# Nanobody designs against ribosomal protein uL18

The target was large ribosomal subunit protein uL18 from Candidatus Berkelbacteria, possibly one domain of it.

Target sequence: MTALERRMRIKTKLRHTVVGDAKRPRLTVFRSLNQVYAQLIDDATGKTLVAANSLKSSGSLSLKAKAVGTEIAKLAKDAKISTAVFDRAGFAYSGAVKALCEAAREAGLKI

Starting nanobody, numbered sequentially along the chain: DVQLVESGGGLVQPGGSLRLSCAASESISNINVLAWYRQGPGEQRELVAVIFRRGNTIYADSVKGRFTISRDNAKNMVYLLMSNLRPEDTAVYYCNRGDKDPWGQGTQVTVSS

Modelled complex:
Amino acid sequence: MTALERRMRIKTKLRHTVVGDAKRPRLTVFRSLNQVYAQLIDDATGKTLVAANSLKSSGSLSLKAKAVGTEIAKLAKDAKISTAVFDRAGFAYSGAVKALCEAAREAGLKI
Amino acid sequence: DVQLVESGGGLVQPGGSLRLSCAASESISNINVLAWYRQGPGEQRELVAVIFRRGNTIYADSVKGRFTISRDNAKNMVYLLMSNLRPEDTAVYYCNRGDKDPWGQGTQVTVSS
């Protein structure tokens, strides 16, 4: 393992611990087989500030994720939240997780 | 692969309480997502509750305020405390790492007067 590869592993490990607060909460996601969930969390208090899910949506998981991303950004704006730190919560940054994050970003949430 | 074994099911009267346990074969300290699902007779498996490593939770609307998911990393256990049980809570309950194969055998909860 090269020194560069070791530095990248350490850097990735430090970024594994994503911390949010009331002004810049942690956007976290859960993906099930058929549904997607998102929360904005204030880690200082442990409270979920806003949440959205795909339970009333139809279509592919990717379309559901896009809708959830747009909705969580709208809820954030209504709660005076303009920025977030993304936490993929152990899911790969691909597919529905990526679609959710990009849709939230497109809807105005600075991530 | 982490093996998750469910236990604690049984026959309970409506309004009663029950605590389900999920024992993990390996440390759960670094497992980001642990969840309970349930499957009623002739129904699809549905999410009941999720607990993240960071402690935040998700609950199905049908169980909010009645069920509490928790994890004990020191004991390698996940719990589902079920209160004010209703007949519609009758199902096989499964512990899982977030909709990932393989699934355990589950534990049966039957709510009947």

Every structure and every effect on binding described here was computed, not measured.

Design 1. Alanine in place of Asn32 (CDR1), alanine in place of Thr57 (CDR2) and phenylalanine in place of Asp99 (CDR3) made a far poorer predicted binder than the starting nanobody. The variant could not be placed reliably on the target. Originally, Asn32 lay against the target's Ala89 and Gly90, and the backbone of Thr57 hydrogen-bonded to target Gln39. Asp99 touched the target's Ser32 and Leu33 and bonded to the Leu33 backbone. A phenylalanine side chain cannot make that bond, though any of the edits may have contributed.

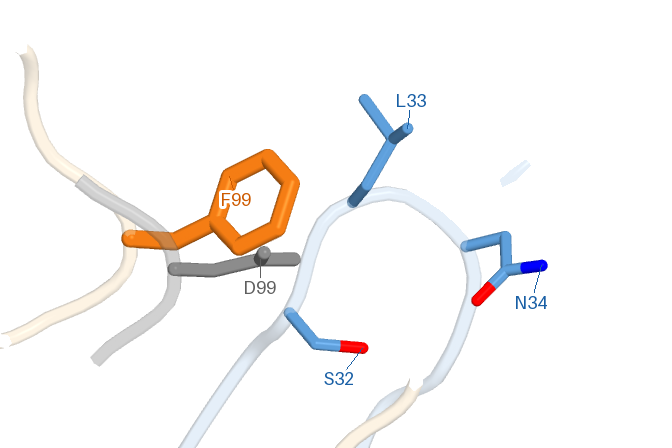
Phenylalanine in place of Asp99 near target Ser32, Leu33 and Asn34, with the old side chain gray, the new one orange and the target's residues blue. Only one of the repeated predictions is pictured each time, with dashes for its possible hydrogen bonds; the text follows the consensus of the predictions, so the two can differ.

Design 2. With glutamine in place of Ile58 in CDR2, the modelled interface deteriorated sharply, and no dependable binding position emerged. Isoleucine had rested on Phe30 and Tyr37, aromatic residues on the target's strands. A polar amide is probably a poor substitute for branched hydrocarbon against these rings.

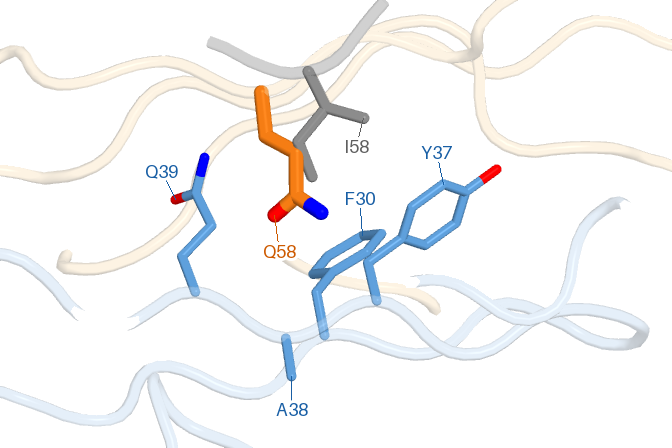
Glutamine in place of Ile58, with target Phe30, Tyr37, Ala38 and Gln39.

Design 3. Phenylalanine in place of Ser29 in CDR1 came out ahead in the prediction, and this became the best design so far. Neither residue touched the target consistently, and the binder's Phe52 lost contact with target Val29 and Ala89. The contacts therefore did not explain the gain.

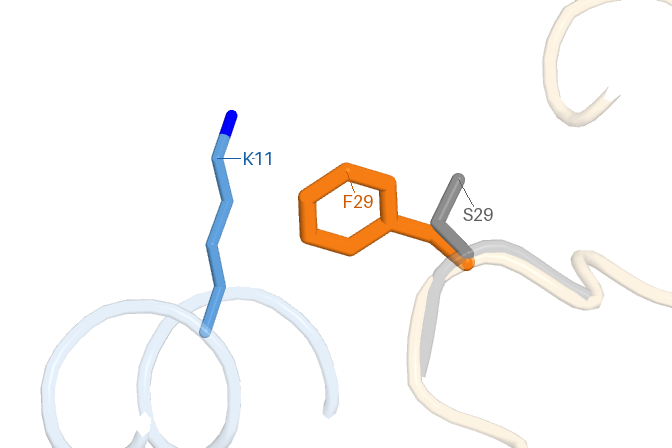
Phenylalanine in place of Ser29 near target Lys11, with the old binder laid onto the new pose.

Design 4. Tyrosine in place of Asn56 (CDR2), together with valine in place of Asp99, fell far behind design 3 in the prediction and left the binder's position uncertain. Asn56 had hydrogen-bonded to target Gln39 while lying against Ile41, where a large ring may not fit. Valine has no polar group to keep Asp99's bond to the backbone of target Leu33. Either edit could have been responsible.

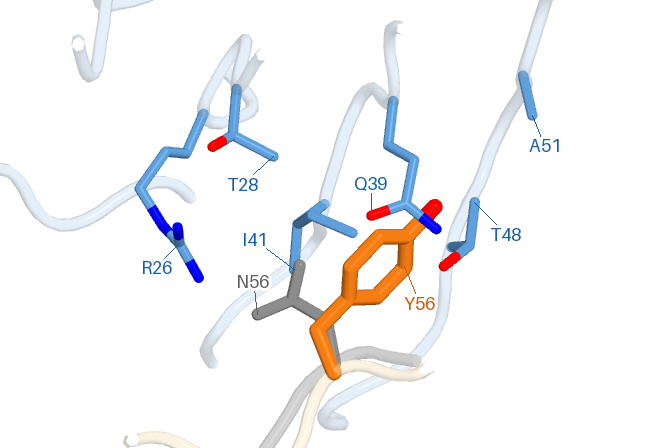
Tyrosine in place of Asn56, laid onto the earlier pose, with target residues including Arg26, Thr28, Gln39 and Ile41.

Design 5. Aspartate in place of Asn32 and valine in place of Ile58 gave a much poorer predicted binder than design 3. There, Asn32 had hydrogen-bonded to the backbone of target Ala89. Aspartate, which lacks the amide's hydrogen donor, touched Ala89 and Gly90 without that bond. The shorter valine still reached target Tyr37 but no longer Phe30. Both losses plausibly mattered, even though the binder's Phe52 regained contact with Ala89.

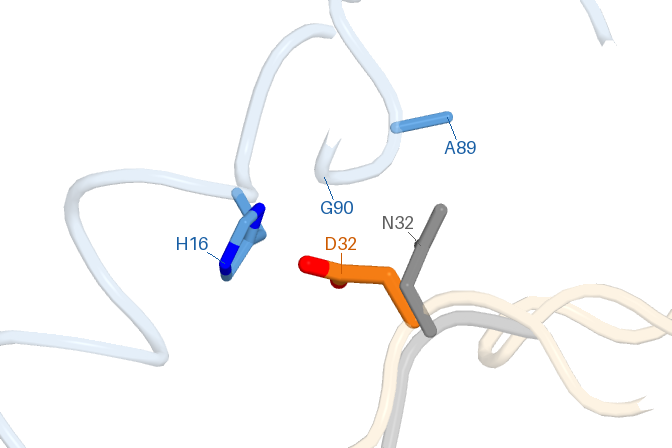
Aspartate in place of Asn32, with target His16, Ala89 and Gly90.

Design 6. The modelled interface improved with phenylalanine in place of Asn32 and alanine in place of Gly98 (CDR3). Phe32 gave up the hydrogen bond to target Ala89 and lay across Ala89 and Gly90, small loop residues that leave room for a flat ring. Gly98 had only grazed target Phe30, whereas alanine's methyl group met both Phe30 and Phe91. The binder's Phe52 also touched target Val29 and Ala89 again. Better nonpolar contact was the likely reason, although the credit could not be divided between the edits. Both joined Phe29 in the best design so far.

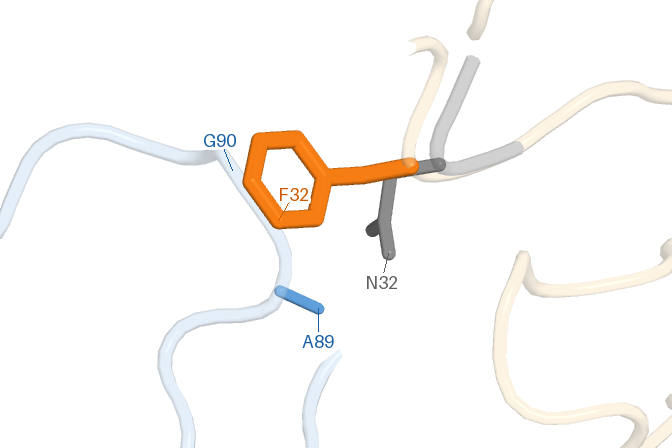
Phenylalanine in place of Asn32, with target Ala89 and Gly90.

Design 7. Histidine in place of Phe32, aspartate in place of Ala98 and glutamate in place of Asp99 came out behind design 6 in the prediction. His32 and Glu99 kept their predecessors' contacts, but Asp98 touched only Phe91 of the target's aromatic pair. The binder's framework residue Tyr37 also lost its hydrogen bond to target Ser32 and its contact with Ser32 and Leu33. A charge beside the aromatic rings was a plausible cause, though it was not tested alone.

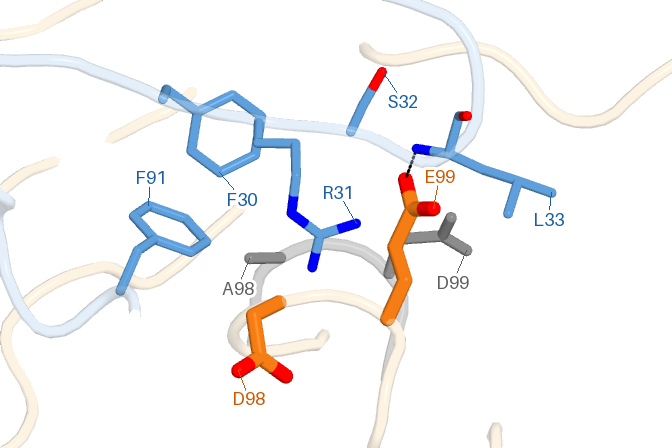
Glutamate in place of Asp99 and aspartate in place of Ala98, with target Phe30, Arg31, Ser32, Leu33 and Phe91.

Design 8. In CDR2, glutamate in place of Arg54, isoleucine in place of Asn56 and tyrosine in place of Thr57 produced a far poorer predicted binder than design 6, with no trustworthy placement. Arg54 had formed a salt bridge with target Asp43 and a hydrogen bond to the Val18 backbone, while lying against the like-charged Arg26. Glutamate may have been repelled by the target's Asp43 and Asp87. Isoleucine could not reproduce Asn56's bond to target Gln39, and the effect of Tyr57 remained unknown.

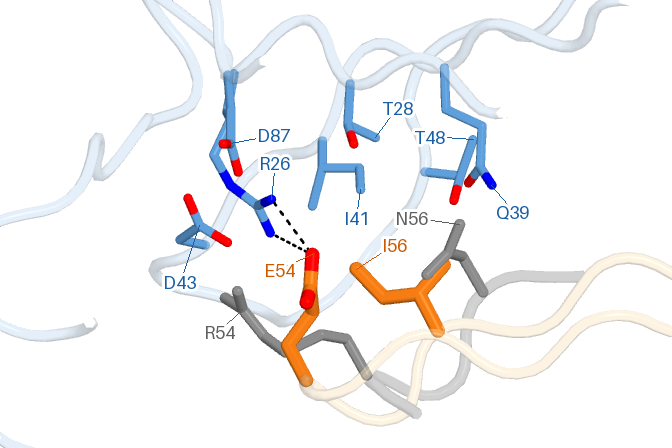
Glutamate in place of Arg54 and isoleucine in place of Asn56, with target residues including Arg26, Gln39, Ile41, Asp43 and Asp87.

Design 9. Leucine in place of Val33 (CDR1), glycine in place of Phe52 (CDR2) and phenylalanine in place of Ala98 made the modelled interface deteriorate severely relative to design 6. No convincing complex formed. All the original residues had touched target Phe30, with Phe52 also reaching Val29 and Ala89, and Ala98 reaching Phe91. Removing a ring on one side of Phe30 while adding bulk elsewhere probably spoiled the fit around it.

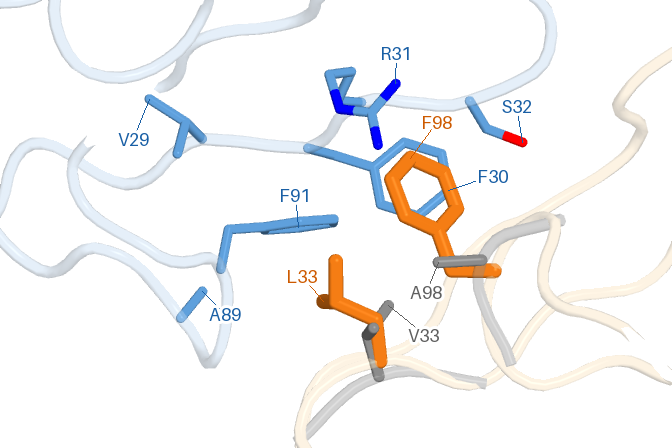
Phenylalanine in place of Ala98 and leucine in place of Val33, laid onto the earlier pose, with target residues including Phe30, Ala89 and Phe91.

Design 10. Serine in place of Arg54 and phenylalanine in place of Ile58 came out far behind design 6 in the prediction, without a well-defined binding position. Serine was probably too short to span the distance to the target's Val18 and Asp43. Ile58 had fitted against target Phe30, Tyr37 and Gln39, and a rigid ring may not suit that space despite being hydrophobic.

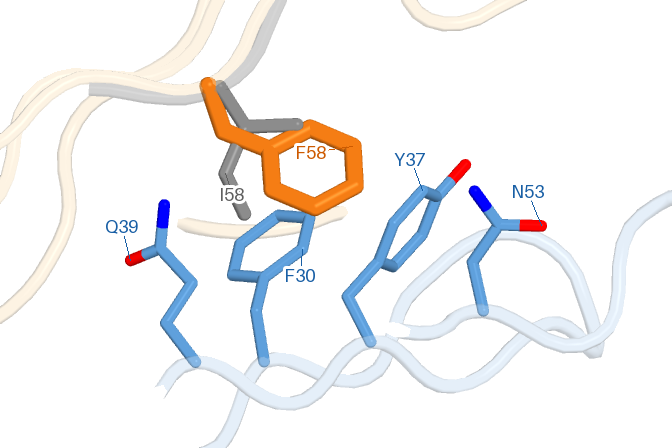
Phenylalanine in place of Ile58, laid onto the earlier pose, with target Phe30, Tyr37, Gln39 and Asn53.

Design 11. Glycine in place of Asn30 in CDR1 left predicted binding about level with design 6, and the edit was not kept. Neither residue made lasting contact with the target, consistent with a side chain that contributed little.

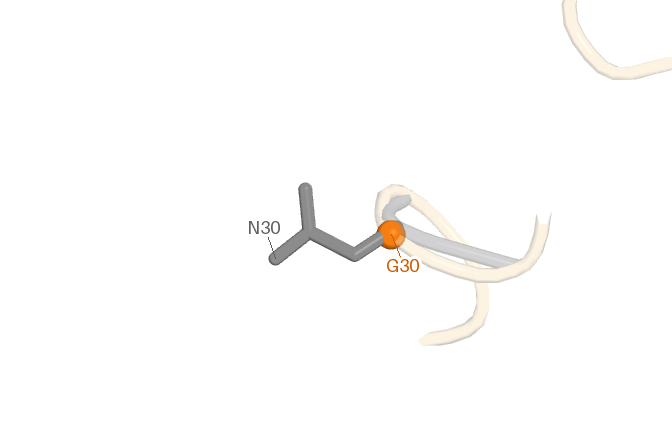
Glycine in place of Asn30, with no target residue close enough to draw.

Design 12. With methionine in place of Leu34 in CDR1, the nanobody was a poorer predicted binder than design 6. Position 34 had no stable target contact in either design, yet the binder's Phe32 came away from target Ala89 and Gly90. Leu34 may support the loop shape that presents this ring.

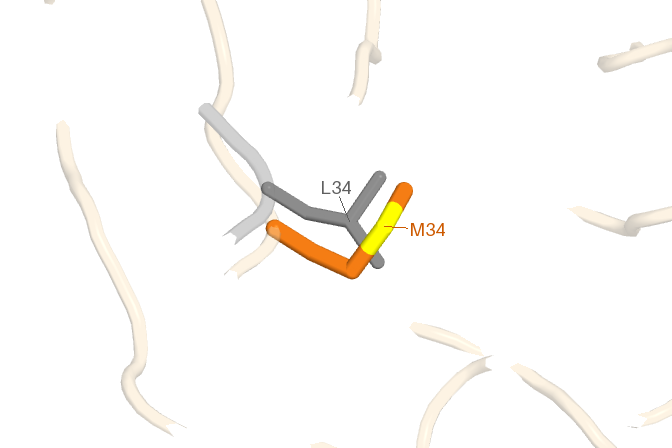
Methionine in place of Leu34, with no target residue within drawing range.

Design 13. Leucine in place of Thr57 made little difference to the prediction, so design 6 remained the best design so far. The hydrogen bond to target Gln39 survived, as expected for one made by the binder's backbone. Elsewhere, Arg54 gained a salt bridge to target Asp87, while Phe52 lost touch with target Val29 and Ala98 with target Phe91. These shifts may have offset each other.

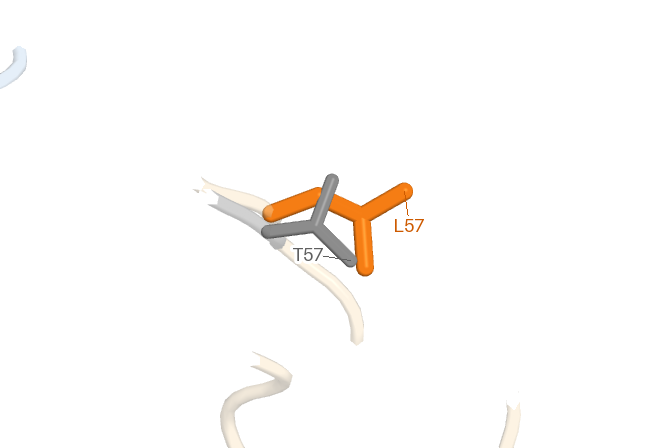
Leucine in place of Thr57, with no target residue near enough to show.

Design 14. The modelled interface deteriorated greatly from design 6 with methionine in place of Phe32 and valine in place of Ala98. Met32 kept target Ala89 but lost Gly90, and Val98 kept target Phe30 but lost Phe91. As in design 7, the binder's Tyr37 parted from target Ser32 and Leu33. Both designs enlarged residue 98, hinting that space there was tight, but both also replaced Phe32.

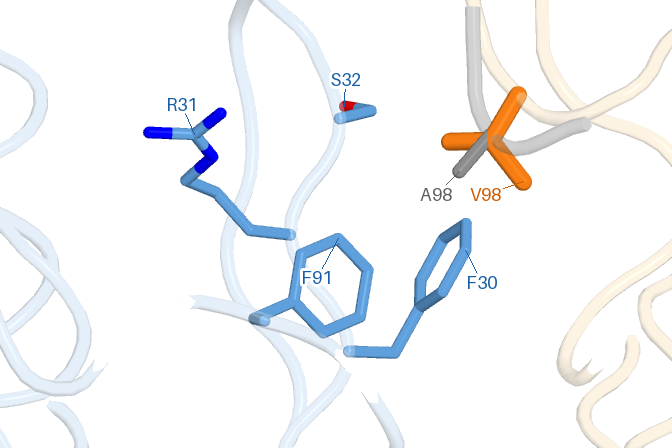
Valine in place of Ala98, with target Phe30, Arg31, Ser32 and Phe91.

Design 15. Asparagine in place of Phe32 and threonine in place of Arg54 yielded a much poorer predicted binder than design 6. Asn32 recovered its bond to the backbone of target Ala89 but did not cover Gly90. Thr54 and the binder's Asn56 both hydrogen-bonded to target Arg26, while position 54 lost its links to target Val18 and Asp43. The new bonds apparently did not compensate for the lost ring and shorter reach.

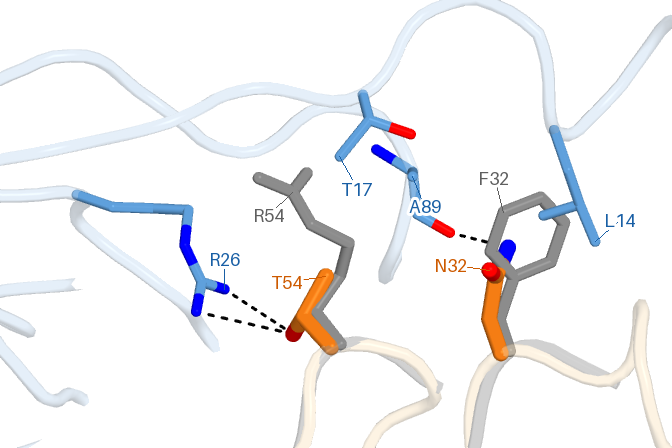
Threonine in place of Arg54 and asparagine in place of Phe32, with target Leu14, Thr17, Arg26 and Ala89, and the old binder laid onto the new pose.

Design 16. Serine in place of Asn56 and methionine in place of Ile58 ended far behind design 6 in the prediction, and the binder's placement was unresolved. Serine may have been too short to bond to target Gln39 and cover Ile41. Flexible, unbranched methionine may have fitted target Phe30 and Tyr37 less snugly than isoleucine. The two effects could not be separated.

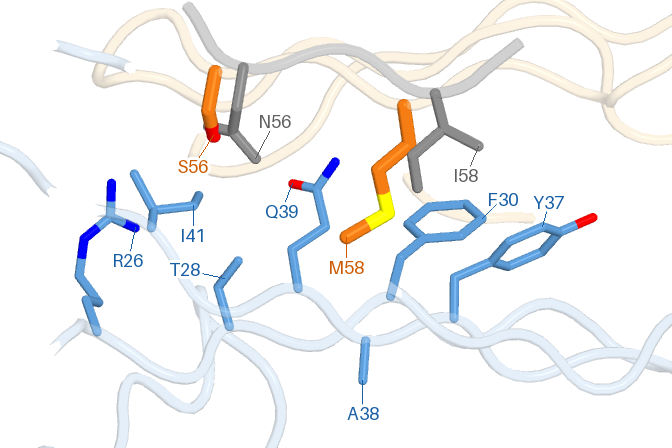
Methionine in place of Ile58 and serine in place of Asn56, with target residues including Phe30, Tyr37, Gln39 and Ile41.

Design 17. Glycine in place of Asn30, glutamine in place of Arg54 and arginine in place of Asp101 (CDR3) gave a better predicted binder than design 6, and all were kept. Gln54 gave up the salt bridge to target Asp43 but retained the Val18 backbone bond, added a hydrogen bond to Asp87, and lay against Thr17 and Arg26. Being neutral, it also removed the like-charge pairing with Arg26. The binder's Phe29 now touched Leu14 in a target helix, Arg53 bonded to target Thr17, and Asn56 to target Arg26, while Asp99 lost its close packing against target Leu33. Positions 30 and 101 made no persistent contact before or after. The contacts pointed to Gln54 as the likeliest contributor, but it was never tested alone.

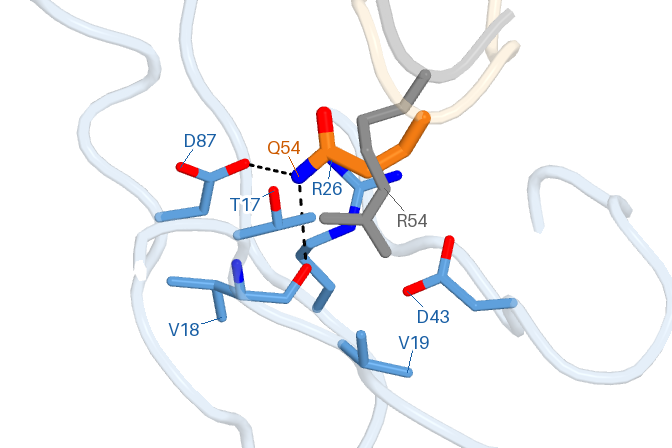
Glutamine in place of Arg54, with target Thr17, Val18, Val19, Arg26, Asp43 and Asp87.

Design 17 was the best overall, a far better predicted binder than the starting nanobody, with a confidently modelled interface. It carried the edits to Phe29, Gly30, Phe32, Gln54, Ala98 and Arg101.

Final sequence: DVQLVESGGGLVQPGGSLRLSCAASESIFGIFVLAWYRQGPGEQRELVAVIFRQGNTIYADSVKGRFTISRDNAKNMVYLLMSNLRPEDTAVYYCNRADKRPWGQGTQVTVSS

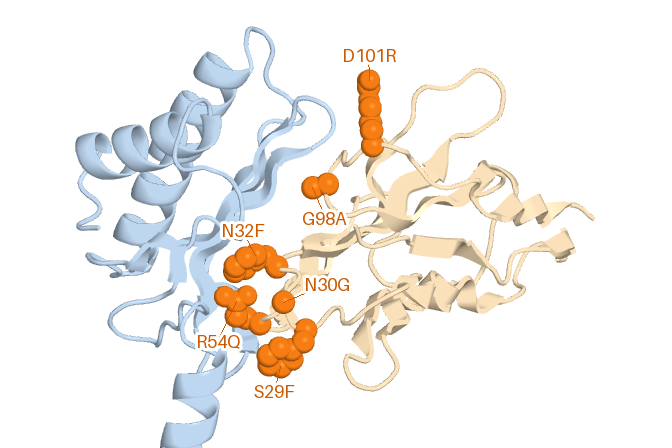
The whole final complex, with the target pale blue, the binder pale orange and the side chains that differ from the start as orange spheres.

The predictions favored a closely fitted nonpolar surface around the target's Phe30, supplied by the binder's Val33, Leu47, Val50, Phe52, Ile58 and Ala98. Isoleucine suited position 58, where glutamine alone was very damaging and every other replacement appeared in a much poorer design. A small alanine at 98, reaching target Phe91, was favored together with a flat phenylalanine at 32 over target Ala89 and Gly90. Phenylalanine at 29 and leucine at 34 were also preferred, possibly through indirect effects.

Around this core, the predictions favored specific polar partners: asparagine at 56 for target Gln39 and Arg26, and aspartate at 99 and tyrosine at 37 for target Ser32 and Leu33. Position 54 did best with a long hydrogen donor able to reach the backbone of target Val18, and the top design used neutral glutamine there. Position 57, which bonded through its backbone, tolerated leucine, and position 30 tolerated glycine. The things to avoid were a polar residue at 58 and, on the weaker evidence of combined edits, bulk or charge at 98, loss of the ring at 52, short or acidic residues at 54, replacement of Asn56, and nonpolar residues at 99.